Researcher: The target is an ANIS5_cation-bd domain-containing protein from Ascarididae.

Target sequence: MWLKSALHTPHSRKMRTFIIITAVVATIYAAPQPQDESDPTFMKPSLSKLAGLMPKFLKEASEDARREFWQILRNNSNTIAETQSELQAWAARQGGEVQKDFENAGKKLKEMIESLNEAISQSSLSTEAKNAFSRLREIVSDGTQTFGEQIQKVVNYVQSLSEGTRQEMRNFLANAIKSAINNDN

Starting minibinder: MSSDSDGGLFFALGFRSFFMILVVLNYDDDDDDDLSEEERKRKIRESYERSRERGLDFYEAAS

This is the structural model for those sequences.
């Protein structure tokens, strides 16, 4: 798959970049290994392929600017609104192509999230599972929460769901991630 | 504070929200047999915090 083309195309291919990066990170921490995913080549790329998937604005930024970007995201004491403000200020300090590409990447991520919400709505998921995704979206969208408050609410809510509902949700997200990665076909 | 910049909002929400939901939803709880409900929830939160730190380190190294 041409990730260069996906990064420069306004609609169809850019959604896959964020999903792929997030799926790779989640795979590392959730312990499943997709290395035998029907691909007989055993030399799967890892860090270098992920580096090629990173948003263009990070590649354009200086090393110090990239470090600052990630430090803003590491701050667990900030609310979502405070993190948004700091990232906006960070982008403005870079200016030029970095700022332009940061804004474009954010817009494309917004479109991807809207597309995921639409896919959930149109899916064959049970009403309970669709409601659960909607409730999670409400919990994580509260801009007044710190990161610590948010994780506590997400854990409490997910643990209140039936195992059947959790399994439905896991399967749906796994399939969405596989579809986003389906550049090997 | 203006919300005219989509980039800041979506990196704040998208990375934190999507990663958090994936990790919490996929948490393996078959080793929680002796824990109270509060202790189990605390272990999940602690596991997520470690996962988040490692994920951010990985993202930074890849960038």
């Amino acid at each position: 798959m041409w990730l260069k083309s996906a990064l420069h195309t306004p609609h169809s291919r850019k959604m896959r970049t964020f999903i792929i990066i997030t799926a790779v990170v989640a795979t590392i921490y959730a312990a499943p290994q997709p290395q035998d995913e029907s691909d007989p080549t055993f030399m799967k790329p890892s860090l270098s392929k992920l580096a090629g998937l990173m948003p263009k604005f990070l590649k354009e930024a200086s090393e110090d600017a990239r470090r600052e970007f990630w430090q803003i995201l590491r701050n667990n004491s900030n609310t979502i609104a405070e993190t948004q403000s700091e990232l906006q200020a960070w982008a403005a300090r870079q200016g030029g192509e970095v700022q332009k590409d940061f804004e474009n990447a954010g817009k494309k991520l917004k479109e991807m999230i809207e597309s995921l919400n639409e896919a959930i709505s149109q899916s064959s998921l049970s009403t309970e599972a669709k409601n659960a995704f909607s409730r999670l979206r409400e919990i994580v969208s509260d801009g007044t929460q710190t990161f610590g408050e948010q994780i506590q609410k997400v854990v409490n809510y997910v643990q209140s769901l039936s195992e059947g509902t959790r399994q439905e949700m896991r399967n749906f997200l796994a399939n969405a991630i596989k579809s986003a990665i389906n550049n090997d076909n | 504070m203006s919300s005219d910049s989509d980039g800041g909002l979506f990196f704040a929400l998208g990375f934190r929200s999507f990663f958090m939901i994936l990790v919490v939803l996929n948490y393996d709880d078959d080793d929680d047999d002796d824990l109270s409900e509060e202790e189990r929830k605390r272990k999940i939160r602690e596991s997520y915090e470690r996962s988040r730190e490692r994920g951010l380190d990985f993202y930074e190294a890849a960038s």

Modeller: Every structure and binding outcome here comes from prediction, not measurement.

Researcher: The first step is Tyr59His, in the binder's second helix. What happens?

Modeller: Computed binding goes down. Tyrosine lies against the target's Ile21, Val25, Met54 and Trp70 and hydrogen bonds to the backbone of its Ile21 and Thr22. Histidine reaches only the target's Ile28 and Trp70. A smaller, more polar ring probably suits this greasy pocket less well, so the starting sequence remains the working design.

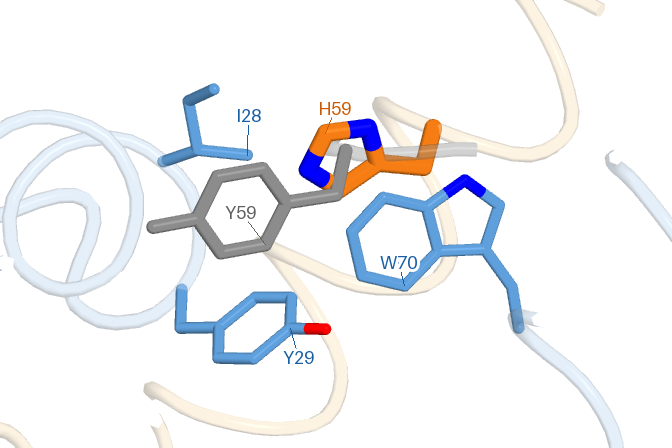
Tyr59His near target Ile28, Tyr29 and Trp70, with the old binder overlaid on the new pose, the old side chain gray, the new one orange and target residues blue. Throughout, dashed lines are the polar contacts of just the one model drawn; the discussion ignores those that don't recur across predictions.

Researcher: What about Phe18Met/Leu25Tyr, both in the first helix?

Modeller: The pair is predicted to bind far worse. Binder Phe18 rests on target Thr22, while binder Leu25 fits against the target's Arg166, Met169 and Arg170. The mutant has no reliable pose, so its contacts cannot explain the drop, and neither mutation can be singled out.

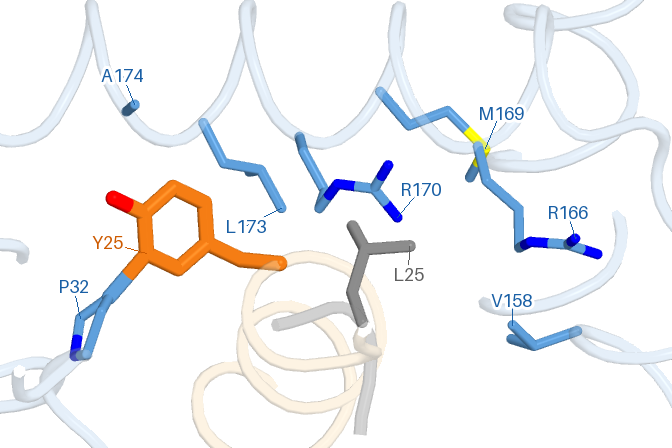
Leu25Tyr among target residues including Arg166, Met169 and Arg170.

Researcher: And Phe10Met/Glu60Asp, one in each helix?

Modeller: The modelled interaction gets weaker. Methionine keeps phenylalanine's contacts with the target's Gly106, Leu109 and Lys110 but misses Ile113. Aspartate loses glutamate's salt bridge to target Arg74 and only grazes Trp70. Reduced reach at either position could be responsible.

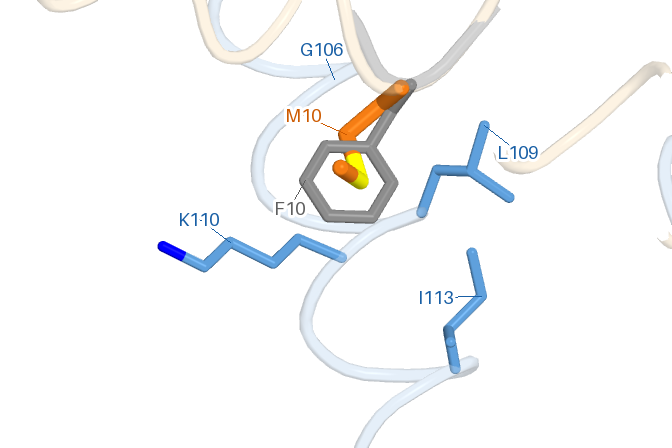
Phe10Met beside target Gly106, Leu109, Lys110 and Ile113.

Researcher: How does Arg54Leu fare in the second helix?

Modeller: It is predicted to destabilize the complex. Both side chains lean on target Tyr29, so the local contact explains little. Some packing disappears elsewhere, including that between binder Tyr59 and target Met54.

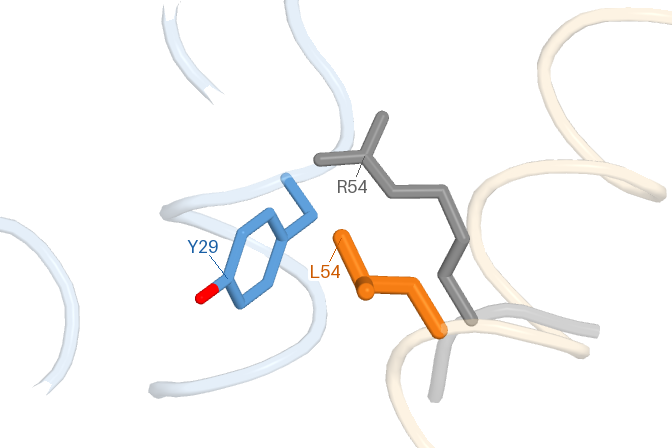
Arg54Leu next to target Tyr29.

Researcher: What does Leu56Gln do, in the same helix?

Modeller: That design is predicted to bind worse. Leucine touches the target's Trp70 and Arg74, whereas glutamine retains only Arg74. A polar amide is probably a poorer partner for the tryptophan ring than a branched hydrocarbon.

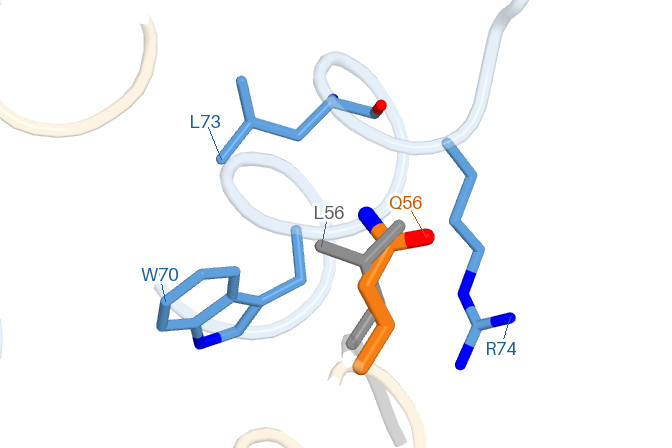
Leu56Gln with target Trp70, Leu73 and Arg74.

Researcher: And Glu49Val, earlier in that helix?

Modeller: Computed binding falls. Glutamate hydrogen bonds to Asn76 in a target loop, while valine makes no lasting contact with the target. The site seems to call for a polar group with enough reach, which valine lacks.

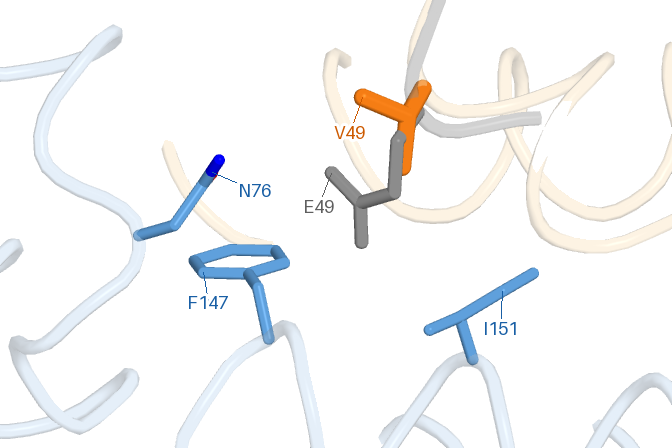
Glu49Val with target Asn76, Phe147 and Ile151.

Researcher: What comes of Ser63Ile, at the binder's C-terminus?

Modeller: It weakens the modelled interaction. Serine sits against the target's Leu58 and Trp70 and hydrogen bonds to the latter. Isoleucine has no hydroxyl and meets the target's Met54 and Arg66 instead, which apparently does not make up the loss.

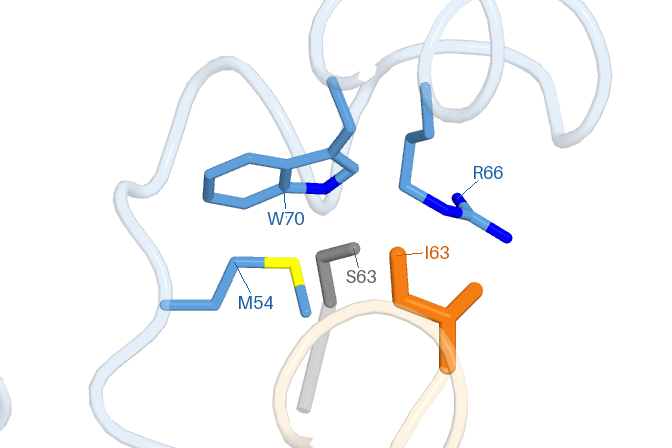
Ser63Ile near target Met54, Arg66 and Trp70, with the old binder overlaid on the new pose.

Researcher: How about Tyr48His, in the second helix?

Modeller: Computed binding drops sharply. Tyrosine rests against target Ile151, and the histidine variant cannot be placed with confidence. A large ring may be needed to cover that hydrophobic residue, but there are no dependable new contacts to confirm this.

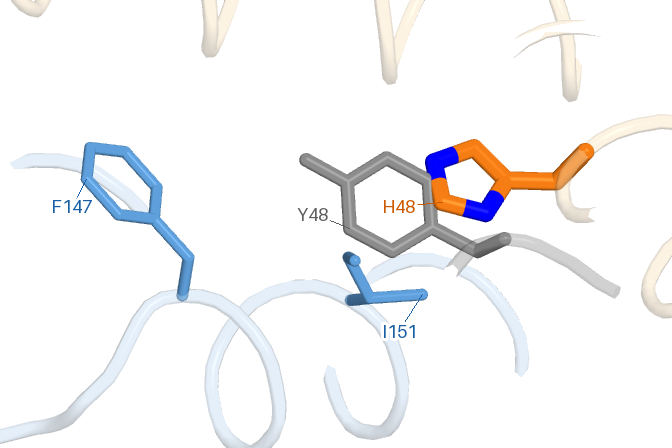
Tyr48His beside target Phe147 and Ile151.

Researcher: What does Glu60Asp do by itself?

Modeller: It is predicted to bind worse. Here aspartate keeps both the contact with target Trp70 and the salt bridge to Arg74, but binder Tyr59 loses its hydrogen bond to target Ile21. Holding the bridge with a shorter side chain may shift the second helix. The working design is still the starting sequence.

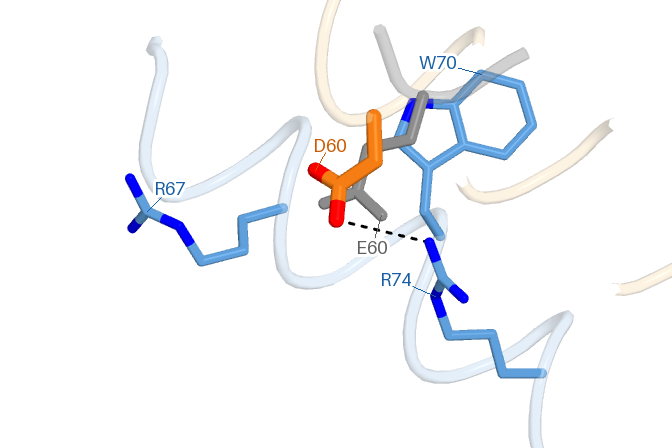
Glu60Asp with target Arg67, Trp70 and Arg74.

Researcher: And Leu9Gly/Tyr59Met, one in each helix?

Modeller: Computed binding goes up, and this becomes the working design. Methionine gives up tyrosine's hydrogen bonds but, unlike histidine, keeps the packing against the target's Ile21, Val25, Met54 and Trp70. That suggests hydrophobic filling matters more here than those bonds. Binder Leu9 rests on target Gln84; glycine only brushes it, while binder Leu13 gains contacts with the target's Thr83, Gln84 and Phe147. Removing bulk may let the first helix settle, though neither mutation can take the credit alone.

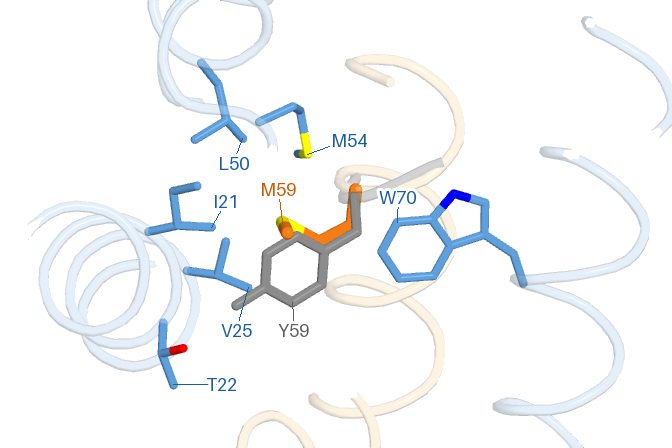
Tyr59Met among target Ile21, Thr22, Val25, Leu50, Met54 and Trp70.

Researcher: From there, what about Ser5Trp/Gly55Lys, in the N-terminal loop and second helix?

Modeller: The modelled interaction gets much weaker. Both original residules make only glancing contact, whereas tryptophan meets target Ser141 and lysine meets target Tyr29. Meanwhile, binder Leu13 loses target Phe147, and binder Met59 loses target Met54. Added bulk at one or both sites may displace useful packing, and the pair is dropped.

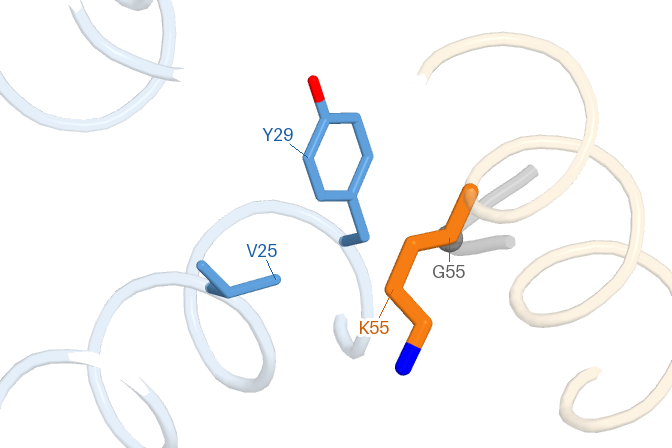
Gly55Lys near target Val25 and Tyr29.

Researcher: How does Phe11Tyr do, in the first helix?

Modeller: Computed binding is essentially unchanged. Both rings contact the target's Phe18, Pro55 and Ala105, and tyrosine trades target Phe57 for Leu109. The hydroxyl finds no hydrogen bond to the target, and the working design keeps phenylalanine.

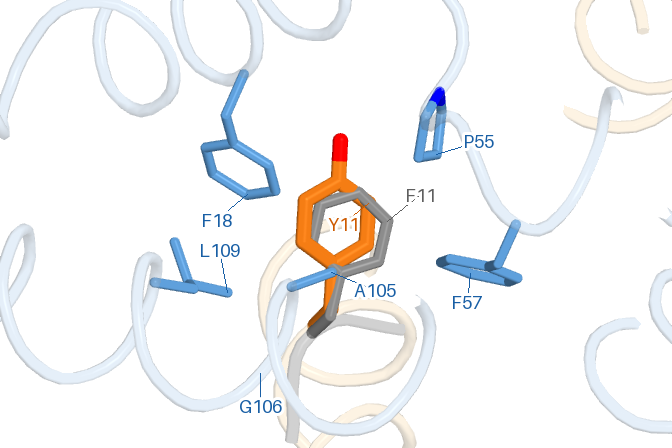
Phe11Tyr with target Phe18, Pro55, Phe57, Ala105 and Leu109.

Researcher: And Phe11Trp at the same position?

Modeller: It is predicted to stabilize the complex, so it joins the working design. Tryptophan has the same target partners as phenylalanine: Phe18, Pro55, Phe57 and Ala105. Its broader ring plausibly fills this hydrophobic pocket more completely, though the contacts alone do not show that.

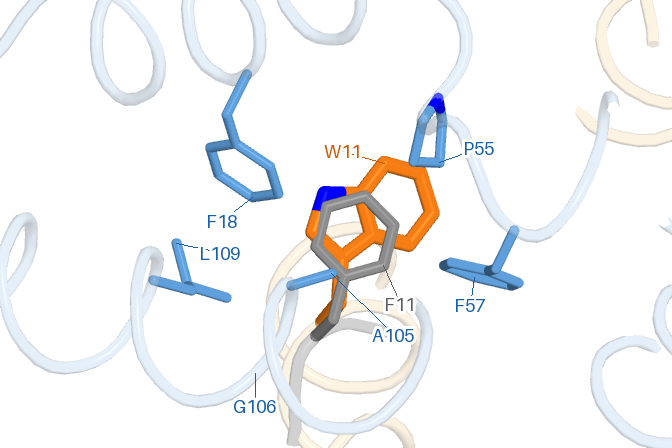
Phe11Trp with target Phe18, Pro55, Phe57, Ala105 and Leu109.

Researcher: What follows from Gly7Ile/Met20Leu, both in the first helix?

Modeller: That design is predicted to bind much worse. Glycine only skims the target, while isoleucine presses on its Gly106 and Lys107, and binder Phe10 loses target Ile113. Leucine keeps methionine's target partners, Gln150, Ile151 and Val154. Crowding at position 7 or branching at position 20 could be the cause.

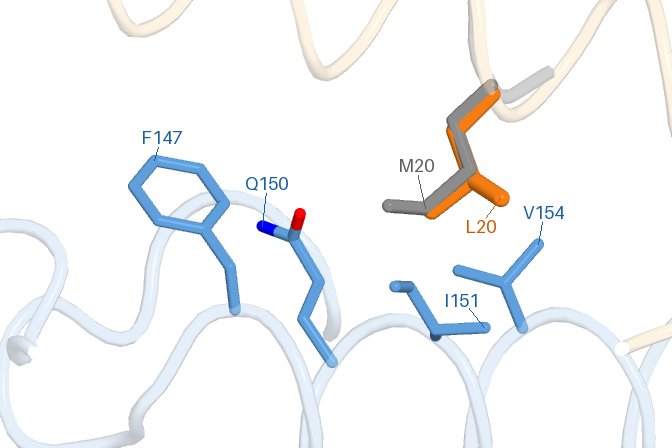
Met20Leu beside target Phe147, Gln150, Ile151 and Val154.

Researcher: And Phe15Val/Met20Leu, in that same helix?

Modeller: Computed binding goes down steeply. Leucine again keeps methionine's partners. Valine gives up phenylalanine's contacts with the target's Phe18 and Thr22 and meets Tyr29, while binder Trp11 also loses target Phe18. Losing the ring may loosen an aromatic cluster. However, Met20Leu appears in both steps and never alone, so its share is unknown.

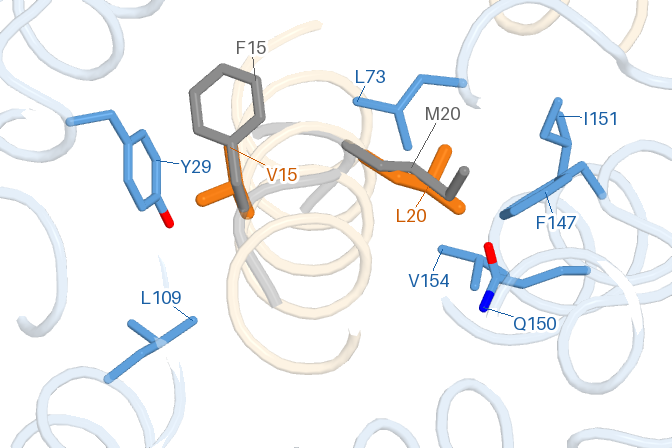
Phe15Val/Met20Leu with target residues including Tyr29, Gln150, Ile151 and Val154.

Researcher: What does Ala12Pro do, in the first helix?

Modeller: It is predicted to destabilize the complex greatly. Alanine nestles among the target's Phe69, Leu73 and Leu87, and proline loses Phe69. Proline also lacks the backbone amide hydrogen that a helix relies on, so it may distort this closely packed stretch.

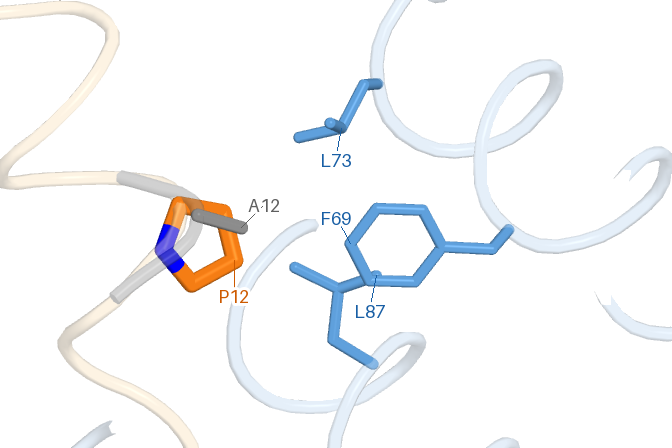
Ala12Pro among target Phe69, Leu73 and Leu87.

Researcher: Which design comes out best overall?

Modeller: The one carrying Leu9Gly/Phe11Trp/Tyr59Met. It is predicted to bind better than the start, and its interface is modelled with confidence.

Final sequence: MSSDSDGGGFWALGFRSFFMILVVLNYDDDDDDDLSEEERKRKIRESYERSRERGLDFMEAAS

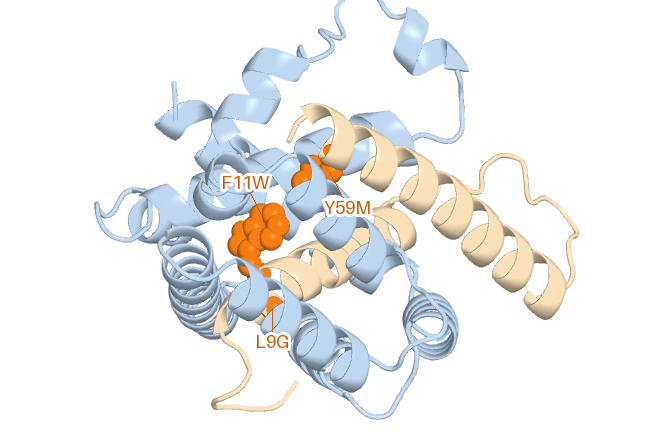
The whole final complex, with the target pale blue, the binder pale orange and the side chains changed by Leu9Gly/Phe11Trp/Tyr59Met as orange spheres.

Researcher: So what does this target want from a binder?

Modeller: The predictions favor closely fitted hydrophobic side chains on both binder helices. On the first, that means tryptophan at 11 for the pocket around target Phe57, the only gain traced to a single mutation, and a small, helix-friendly alanine at 12. Binder Phe10, Phe15, Phe18, Met20 and Leu25 also look worth keeping, as does Gly9, although that evidence comes from paired mutations.

On the second helix, they favor tyrosine at 48 against target Ile151, leucine at 56 against target Trp70, and a nonpolar side chain such as methionine at 59. Polar binder residues surround this packing: Glu49 bonds to target Asn76, Glu60 pairs with target Arg74, and the terminal Ser63 bonds to target Trp70. Arginine is also preferred to leucine at 54.

The predictions argue against proline at 12, histidine or glutamine at the hydrophobic sites where they appear, and shortening the acid at 60. Bulk at 5, 7 and 55 is suspect too, though only seen in pairs: there, new contacts come with much weaker computed binding and lost packing elsewhere.